The target was pyridoxal kinase from Neoptera.

Target sequence: MSSNIQHRVLSIQSHVVHGHVGNKSAVFPMQVLGFEVDPINSVQFSNHTGYKQGFKGQVLNEKELAEVYSGLVDNDLHKLYTHLLTGYVGNPTFLREIANILKSLRAVNKKLVYGK

Starting binder sequence: DEEEEVEGFRIILRFFARIYKEARREGDEEMMRRILKAVAVIREEQRSEAVDEAVEEFERRVRSN

Backbone model:
């Protein structure tokens, strides 16, 4: 009973089809730690941006991030998180939405741990 | 260019160090042991210079208060 607390992380990071960056590199380590991991992929790219021939894919904007998160709120799933993890964010409007999400998560869990 | 993959491991192991330190402050010895085991598993499974560097940084961080 005393150890039934489920640790669950909302992880807002990049995703690559090939390679290990962002969510692709974080999910396995967090699962080994015993966490449930719910990823939001800020981008879905073929590979990391350093390839000579570049990359292809999609970028989640701040409105789409807010929409996905609102779905979690509508179903009270946002109450399940104990941790928030984010990667690098260069876009100020996306960063502002992350700050809004952090505030929302902490409103229902004051002890929520944030890592960036 | 592997700089982004190095940064990915640094982010997650820096986060592990934060969780470890909070567990230490709260006396949660089980979480502390789980983190150390997970770091060892990650190092064994990934076997890369990027992971080794990130693990060394984790070790330095958890030695501090």

All structures and outcomes reported here were predicted by computation, and none was measured.

## Mutant 1

When F16L+A38G+E45I was introduced, the predicted complex was weaker, and the starting sequence remained the working design. Binder Phe16 had lain against target Pro29, Met30 and Leu33, whereas leucine reached only Leu33. Gly38 lost most of alanine's packing on target Val32 and Leu33, while Ile45 still met target Phe28. Poorer coverage of this hydrophobic target helix was the likely cause.

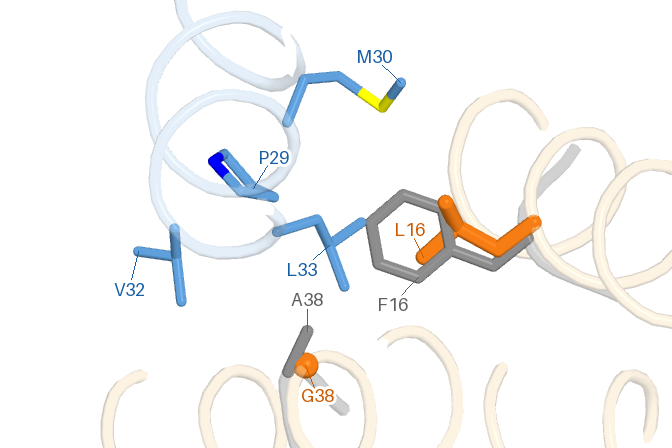
F16L+A38G beside target Pro29, Met30, Val32 and Leu33, with old side chains gray, new ones orange and target residues blue. These views use one predicted model apiece and draw its polar contacts as dashes; a bond that most other predictions lack is treated as absent in the text.

## Mutant 2

The R14Y+F15K variant, modelled with the target, appeared to bind far more weakly and was discarded. It could not be placed reliably. In the binder's first helix, Arg14 had hydrogen-bonded to the backbone of target Lys116, and Phe15 had rested on target Met30, His83, Leu85 and Gly115. A charged lysine probably suited this largely nonpolar patch poorly, although neither mutation was tested alone.

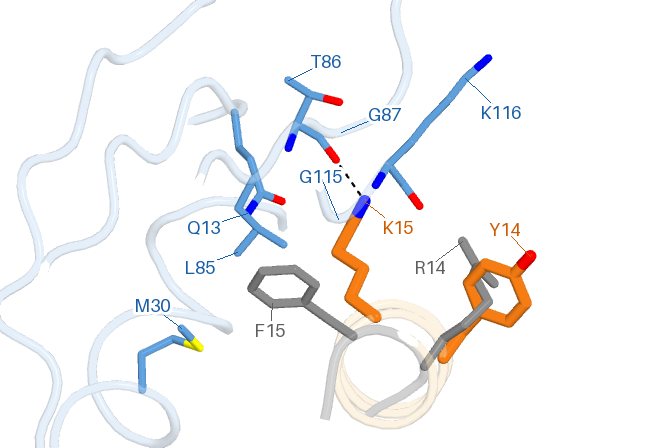
R14Y+F15K near target Met30, Leu85, Gly115 and Lys116.

## Mutant 3

Given I42T, the model expected improved binding, and the mutation entered the working design. Threonine, in the binder's second helix, met target Pro29 as isoleucine had. Elsewhere, binder Phe9 gained packing on target His20 and Ser25, while binder Phe15 and Met31 lost theirs on target Met30 and His7, respectively. The smaller side chain may have let the helices settle differently.

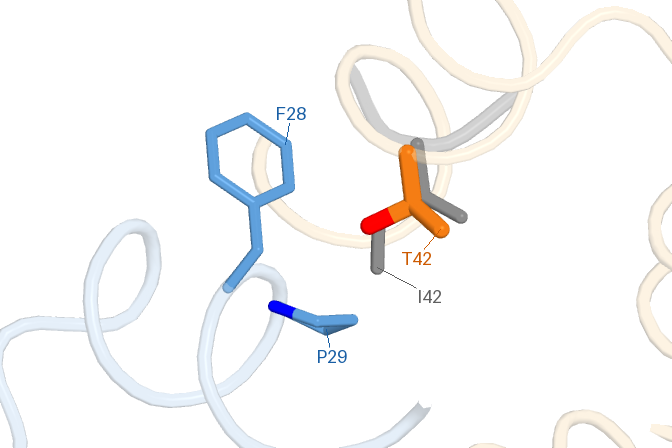
I42T beside target Phe28 and Pro29.

## Mutant 4

For predicted binding, D1E was neutral, and it was not retained. Either residue at the binder's N-terminus hydrogen-bonded to target His48 through its own backbone, which presumably made side-chain length unimportant.

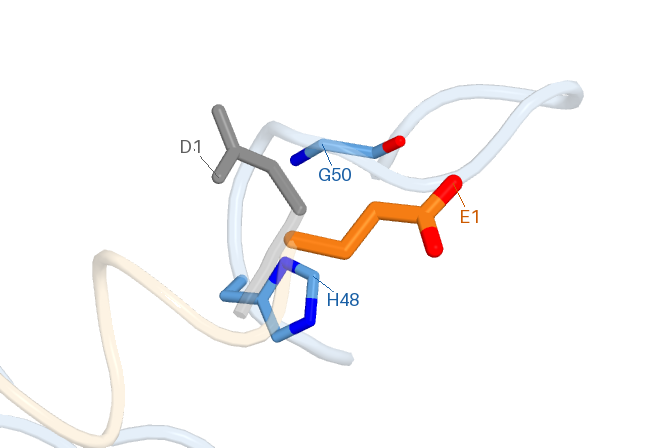
D1E near target His48 and Gly50.

## Mutant 5

What E4L+I19T+E26R did was reduce predicted binding sharply, leaving no dependable bound arrangement, and it was rejected. Binder Glu4 had packed against target His48 and Thr49 and hydrogen-bonded to the latter, which a leucine side chain cannot do. Binder Ile19 had met target Phe35 and His83, whereas Glu26 had no stable partner. The first two mutations were therefore the likelier causes.

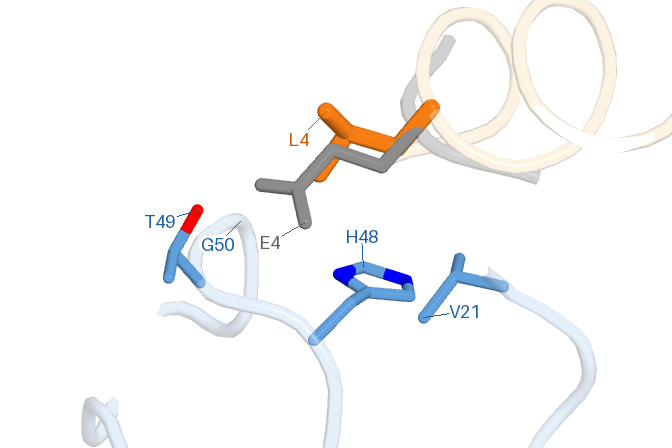
E4L beside target Val21, His48, Thr49 and Gly50.

## Mutant 6

When E4L+E5Y+M31Q was introduced, the modelled complex was far weaker, and the working design stood. Leu4 lost the hydrogen bonds to target Thr49, although Tyr5 packed against target Val21 and His48. Gln31, like the methionine before it, only grazed the target. Binder Arg14 and Ile19 also lost contact with target Lys116 and His83, respectively, suggesting a disturbance along the first helix.

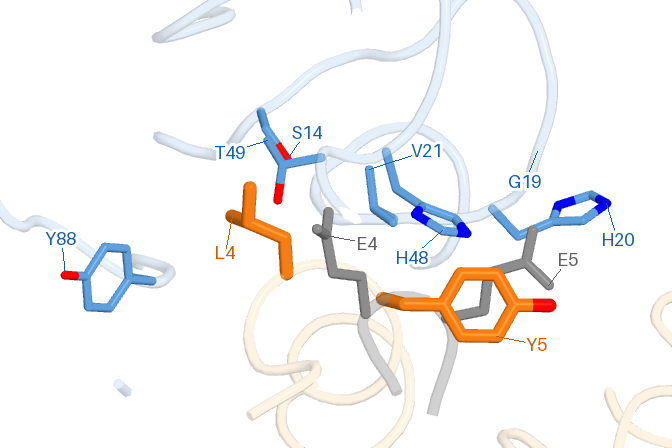
E4L+E5Y near target His20, Val21, His48 and Thr49.

## Mutant 7

Modelled with the target, the E4G+E5G+I19V variant seemed a much weaker binder, with no well-defined placement, and was dropped. Gly4 removed the side chain that engaged target Thr49, and Val19 shortened the one facing target Phe35 and His83. Binder Glu5 had made only glancing contacts, but consecutive glycines may also have destabilized the start of the helix.

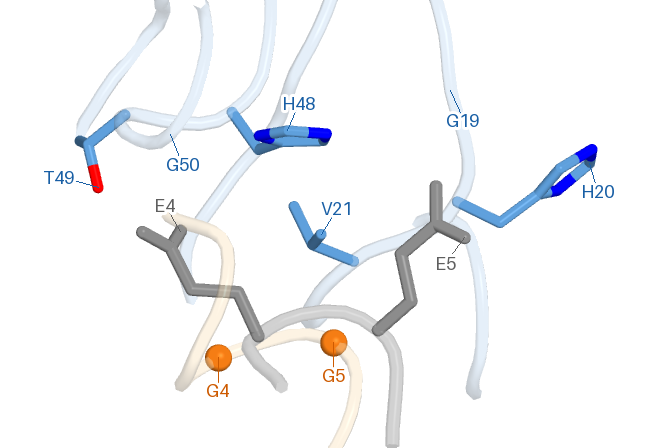
E4G+E5G near target His20, Val21, His48 and Thr49.

## Mutant 8

Given E4G+R34K, binding was expected to diminish, and neither mutation was kept. Gly4 made no lasting contact where glutamate had held target His48 and Thr49, whereas Lys34 brushed target Leu33 just as arginine had. The loss thus pointed mainly to binder position 4.

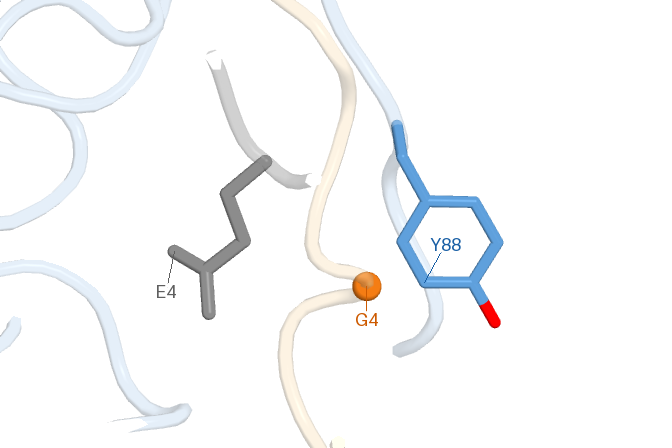
E4G near target Tyr88, with the old binder superimposed on the new pose.

## Mutant 9

For computed binding, I11A+F15L was strongly detrimental, and it was set aside. Binder Ile11 had lightly touched the target around Leu85 to Tyr88, which alanine no longer reached. Leu15 only skimmed the target strands, where phenylalanine had packed on His83, Leu85 and Gly115, and binder Arg18 lost contact with target Val113. This surface apparently required bulk as well as hydrophobicity.

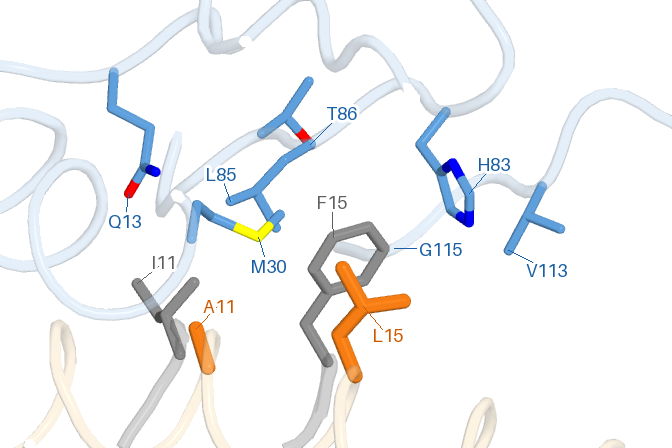
I11A+F15L facing target Met30, His83, Leu85, Val113 and Gly115.

## Mutant 10

What E2S did was boost predicted binding, and it was carried forward. Glu2, in the binder's N-terminal loop, had lacked a consistent partner, whereas serine both packed against target His48 and hydrogen-bonded to it. A short polar side chain probably fitted beside the imidazole ring more readily than a long, flexible one.

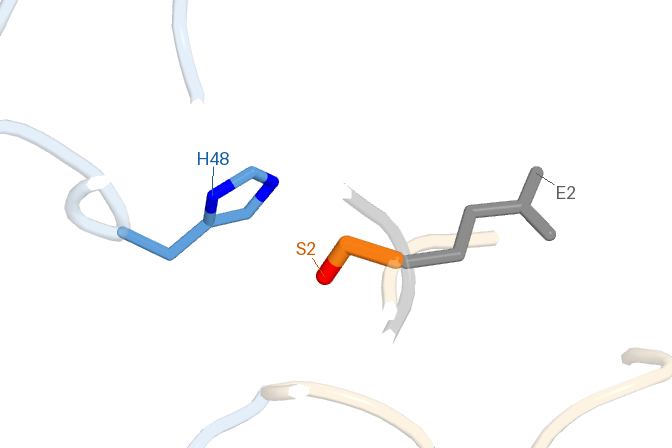
E2S beside target His48.

## Mutant 11

When F16Y+I19T+R34E was introduced, the predicted complex was much weaker and its geometry uncertain, so the mutant was rejected. Hydroxyl groups appeared where binder Phe16 had covered target Pro29, Met30 and Leu33, and where Ile19 had met target Phe35 and His83. Glu34 replaced an arginine that had hydrogen-bonded to the backbone of target Leu33. Added polarity at a nonpolar surface and loss of that donor could each have contributed.

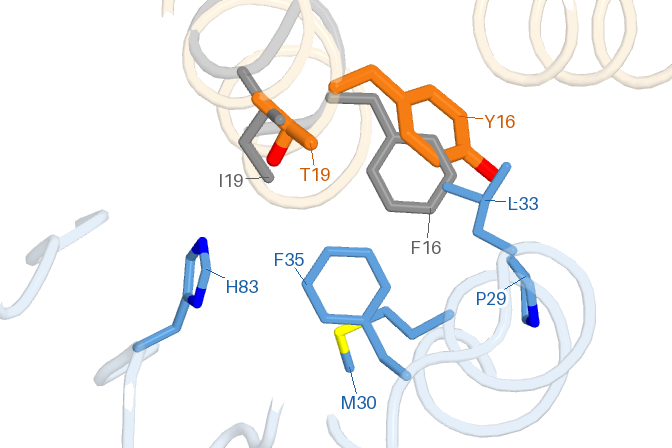
F16Y+I19T facing target Pro29, Met30, Leu33, Phe35 and His83.

## Mutant 12

The modelled F9L+R34Q variant appeared to bind far less well and was not pursued. Leu9 lost phenylalanine's contacts with target His20 and Ser25, and Gln34 lost the hydrogen bond to the backbone of target Leu33. Binder Ala38 and Val41 also gave up packing on the target helix, suggesting that the binder's second helix had loosened.

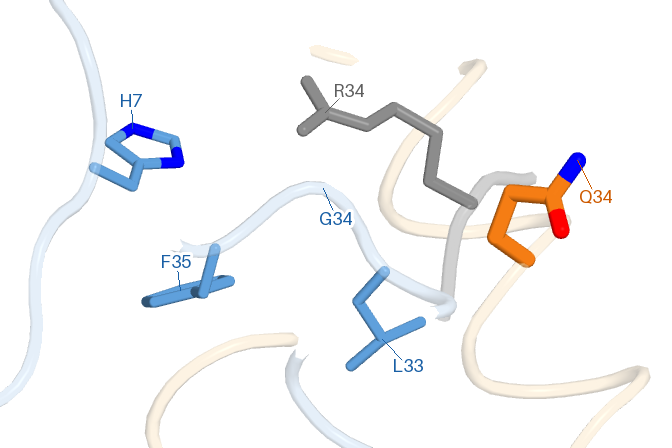
R34Q near target His7, Leu33, Gly34 and Phe35.

## Mutant 13

Given I12L, the model expected essentially unaltered binding, and the working design kept Ile12. Leucine retained target Ala26 and Met30 and added Pro29, with further packing gained elsewhere. However, binder Ser2 lost its hydrogen bond to target His48, and Phe9 its packing on target His20. The gains and losses may have cancelled.

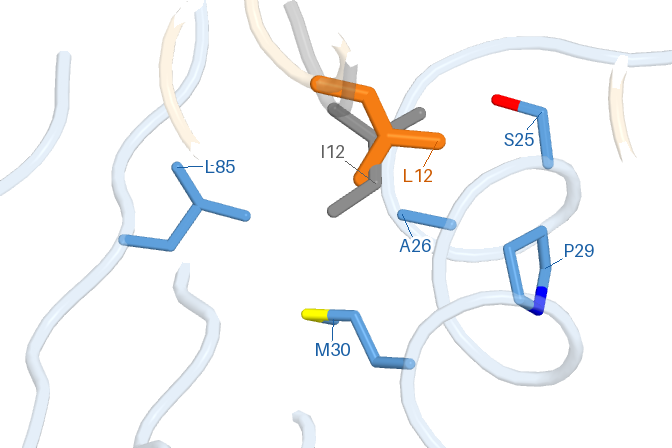
I12L beside target Ala26, Pro29 and Met30.

## Mutant 14

For predicted binding, G8S+I35V+E45M was beneficial, and all three mutations joined the working design. Where Gly8 had scarcely reached the target, serine packed on target Val21 and hydrogen-bonded to the backbone of Gly22. Val35 preserved contact with target Leu33, while Met45 lost the packing on target Phe28 and Ser2 its hydrogen bond to target His48. Ser8 offered the most plausible explanation, but its effect was not isolated.

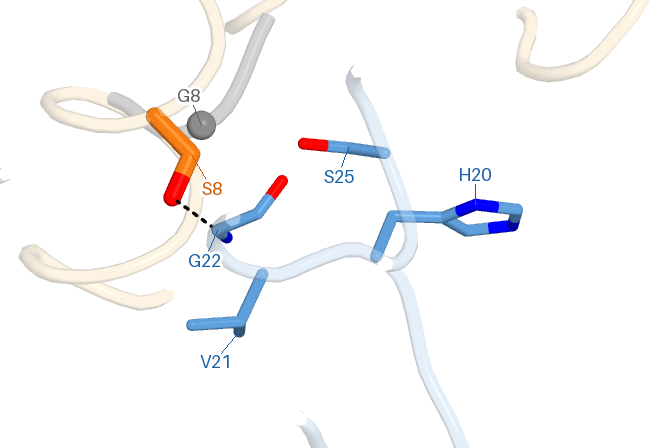
G8S beside target His20, Val21, Gly22 and Ser25.

## Mutant 15

What E22R did, in essence, was leave computed binding as it was, and it was not adopted. Binder Glu22 had made no persistent contact, and arginine only brushed target Lys111 and Val113. The position probably lay too far toward the rim to matter.

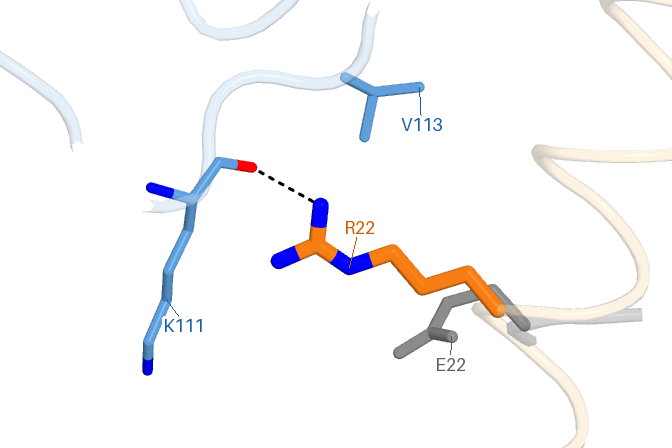
E22R near target Lys111 and Val113.

## Mutant 16

When K37R+M45R+Q46H was introduced, the predicted complex was about as tight as before, and the working design was unchanged. Arg45 gained packing on target Phe28, but Arg37 sat more loosely on target Val32 than lysine had. His46 stayed against target His20 without glutamine's hydrogen bond. These exchanges seemed to balance.

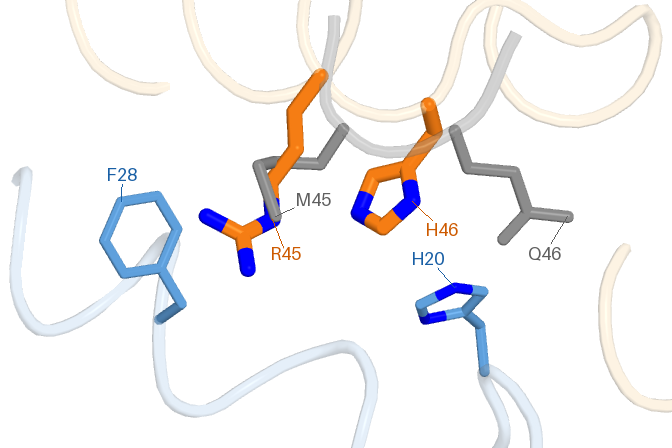
M45R+Q46H beside target His20 and Phe28.

## Mutant 17

The I12L+R18K variant, modelled with the target, seemed a stronger binder and became the working design. Leu12 kept target Ala26 and exchanged Met30 for Pro29, while binder Ile19 regained target His83. Like arginine, Lys18 packed on target Val113 and hydrogen-bonded to the backbone of Tyr114. Because I12L alone had been neutral, the gain may have depended on Lys18 or on the mutations adopted in between. The contacts did not settle this.

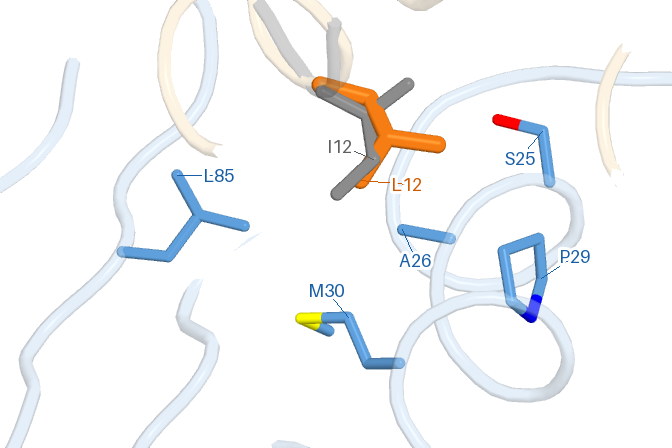
I12L among target Ala26, Pro29, Met30 and Leu85.

## Mutant 18

Given E4S+S8Y+F9H, the model expected diminished binding, and the mutant was discarded. Tyr8 packed on target Val21 and Gly22 and hydrogen-bonded to Ser14 in place of the Gly22 backbone. However, Ser4 kept none of glutamate's contacts, and His9 only grazed target His20. The losses at binder positions 4 and 9 probably outweighed anything tyrosine supplied.

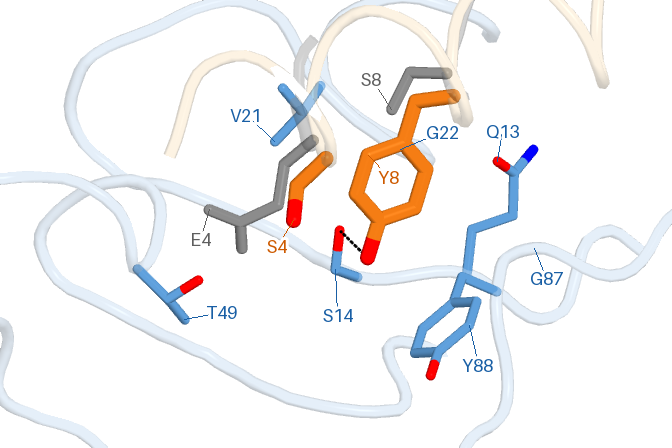
E4S+S8Y near target Ser14, Val21, Gly22 and Thr49.

## The final design and the target's preferences

The best design overall was mutant 17, which carried E2S+G8S+I12L+R18K+I35V+I42T+E45M. Its interface was modelled with confidence, and it was predicted to bind far better than the starting design.

Final binder sequence: DSEEEVESFRILLRFFAKIYKEARREGDEEMMRRVLKAVAVTREMQRSEAVDEAVEEFERRVRSN

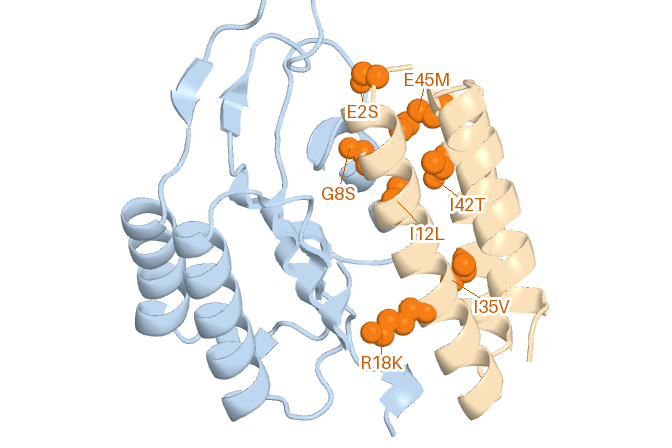
The final complex, with the target pale blue, the binder pale orange and side chains differing from the start as orange spheres.

The predictions favored a large hydrophobic center on the binder's first helix. Phe15 bridged target Met30 and the strands bearing His83, Leu85 and Gly115, while Phe16 covered target Pro29, Met30 and Leu33. Aliphatic residues at binder positions 11, 12 and 19 surrounded them, and Phe9 met target His20. From the second helix, Val35, Ala38 and Val41 presented compact nonpolar side chains to target Phe28, Val32 and Leu33, and threonine was preferred to isoleucine at position 42.

Around this center, the predictions favored hydrogen-bonding side chains. These included binder Glu4 at target Thr49, and small serines at positions 2 and 8, beside target His48 and Gly22. Binder Arg14 and Lys18 reached the target backbone at Lys116 and Tyr114. The substitutions tried at binder positions 1, 22, 37 and 46 made little difference.

Every mutant that replaced binder Glu4, Phe9, Phe15, Phe16, Ile19 or Arg34 was predicted to bind worse, although each carried several mutations, so individual contributions remained inferences. On this evidence, the changes to avoid were shrinking the aromatic residues, adding charge or polarity to the hydrophobic center, and removing the glutamate that held target Thr49.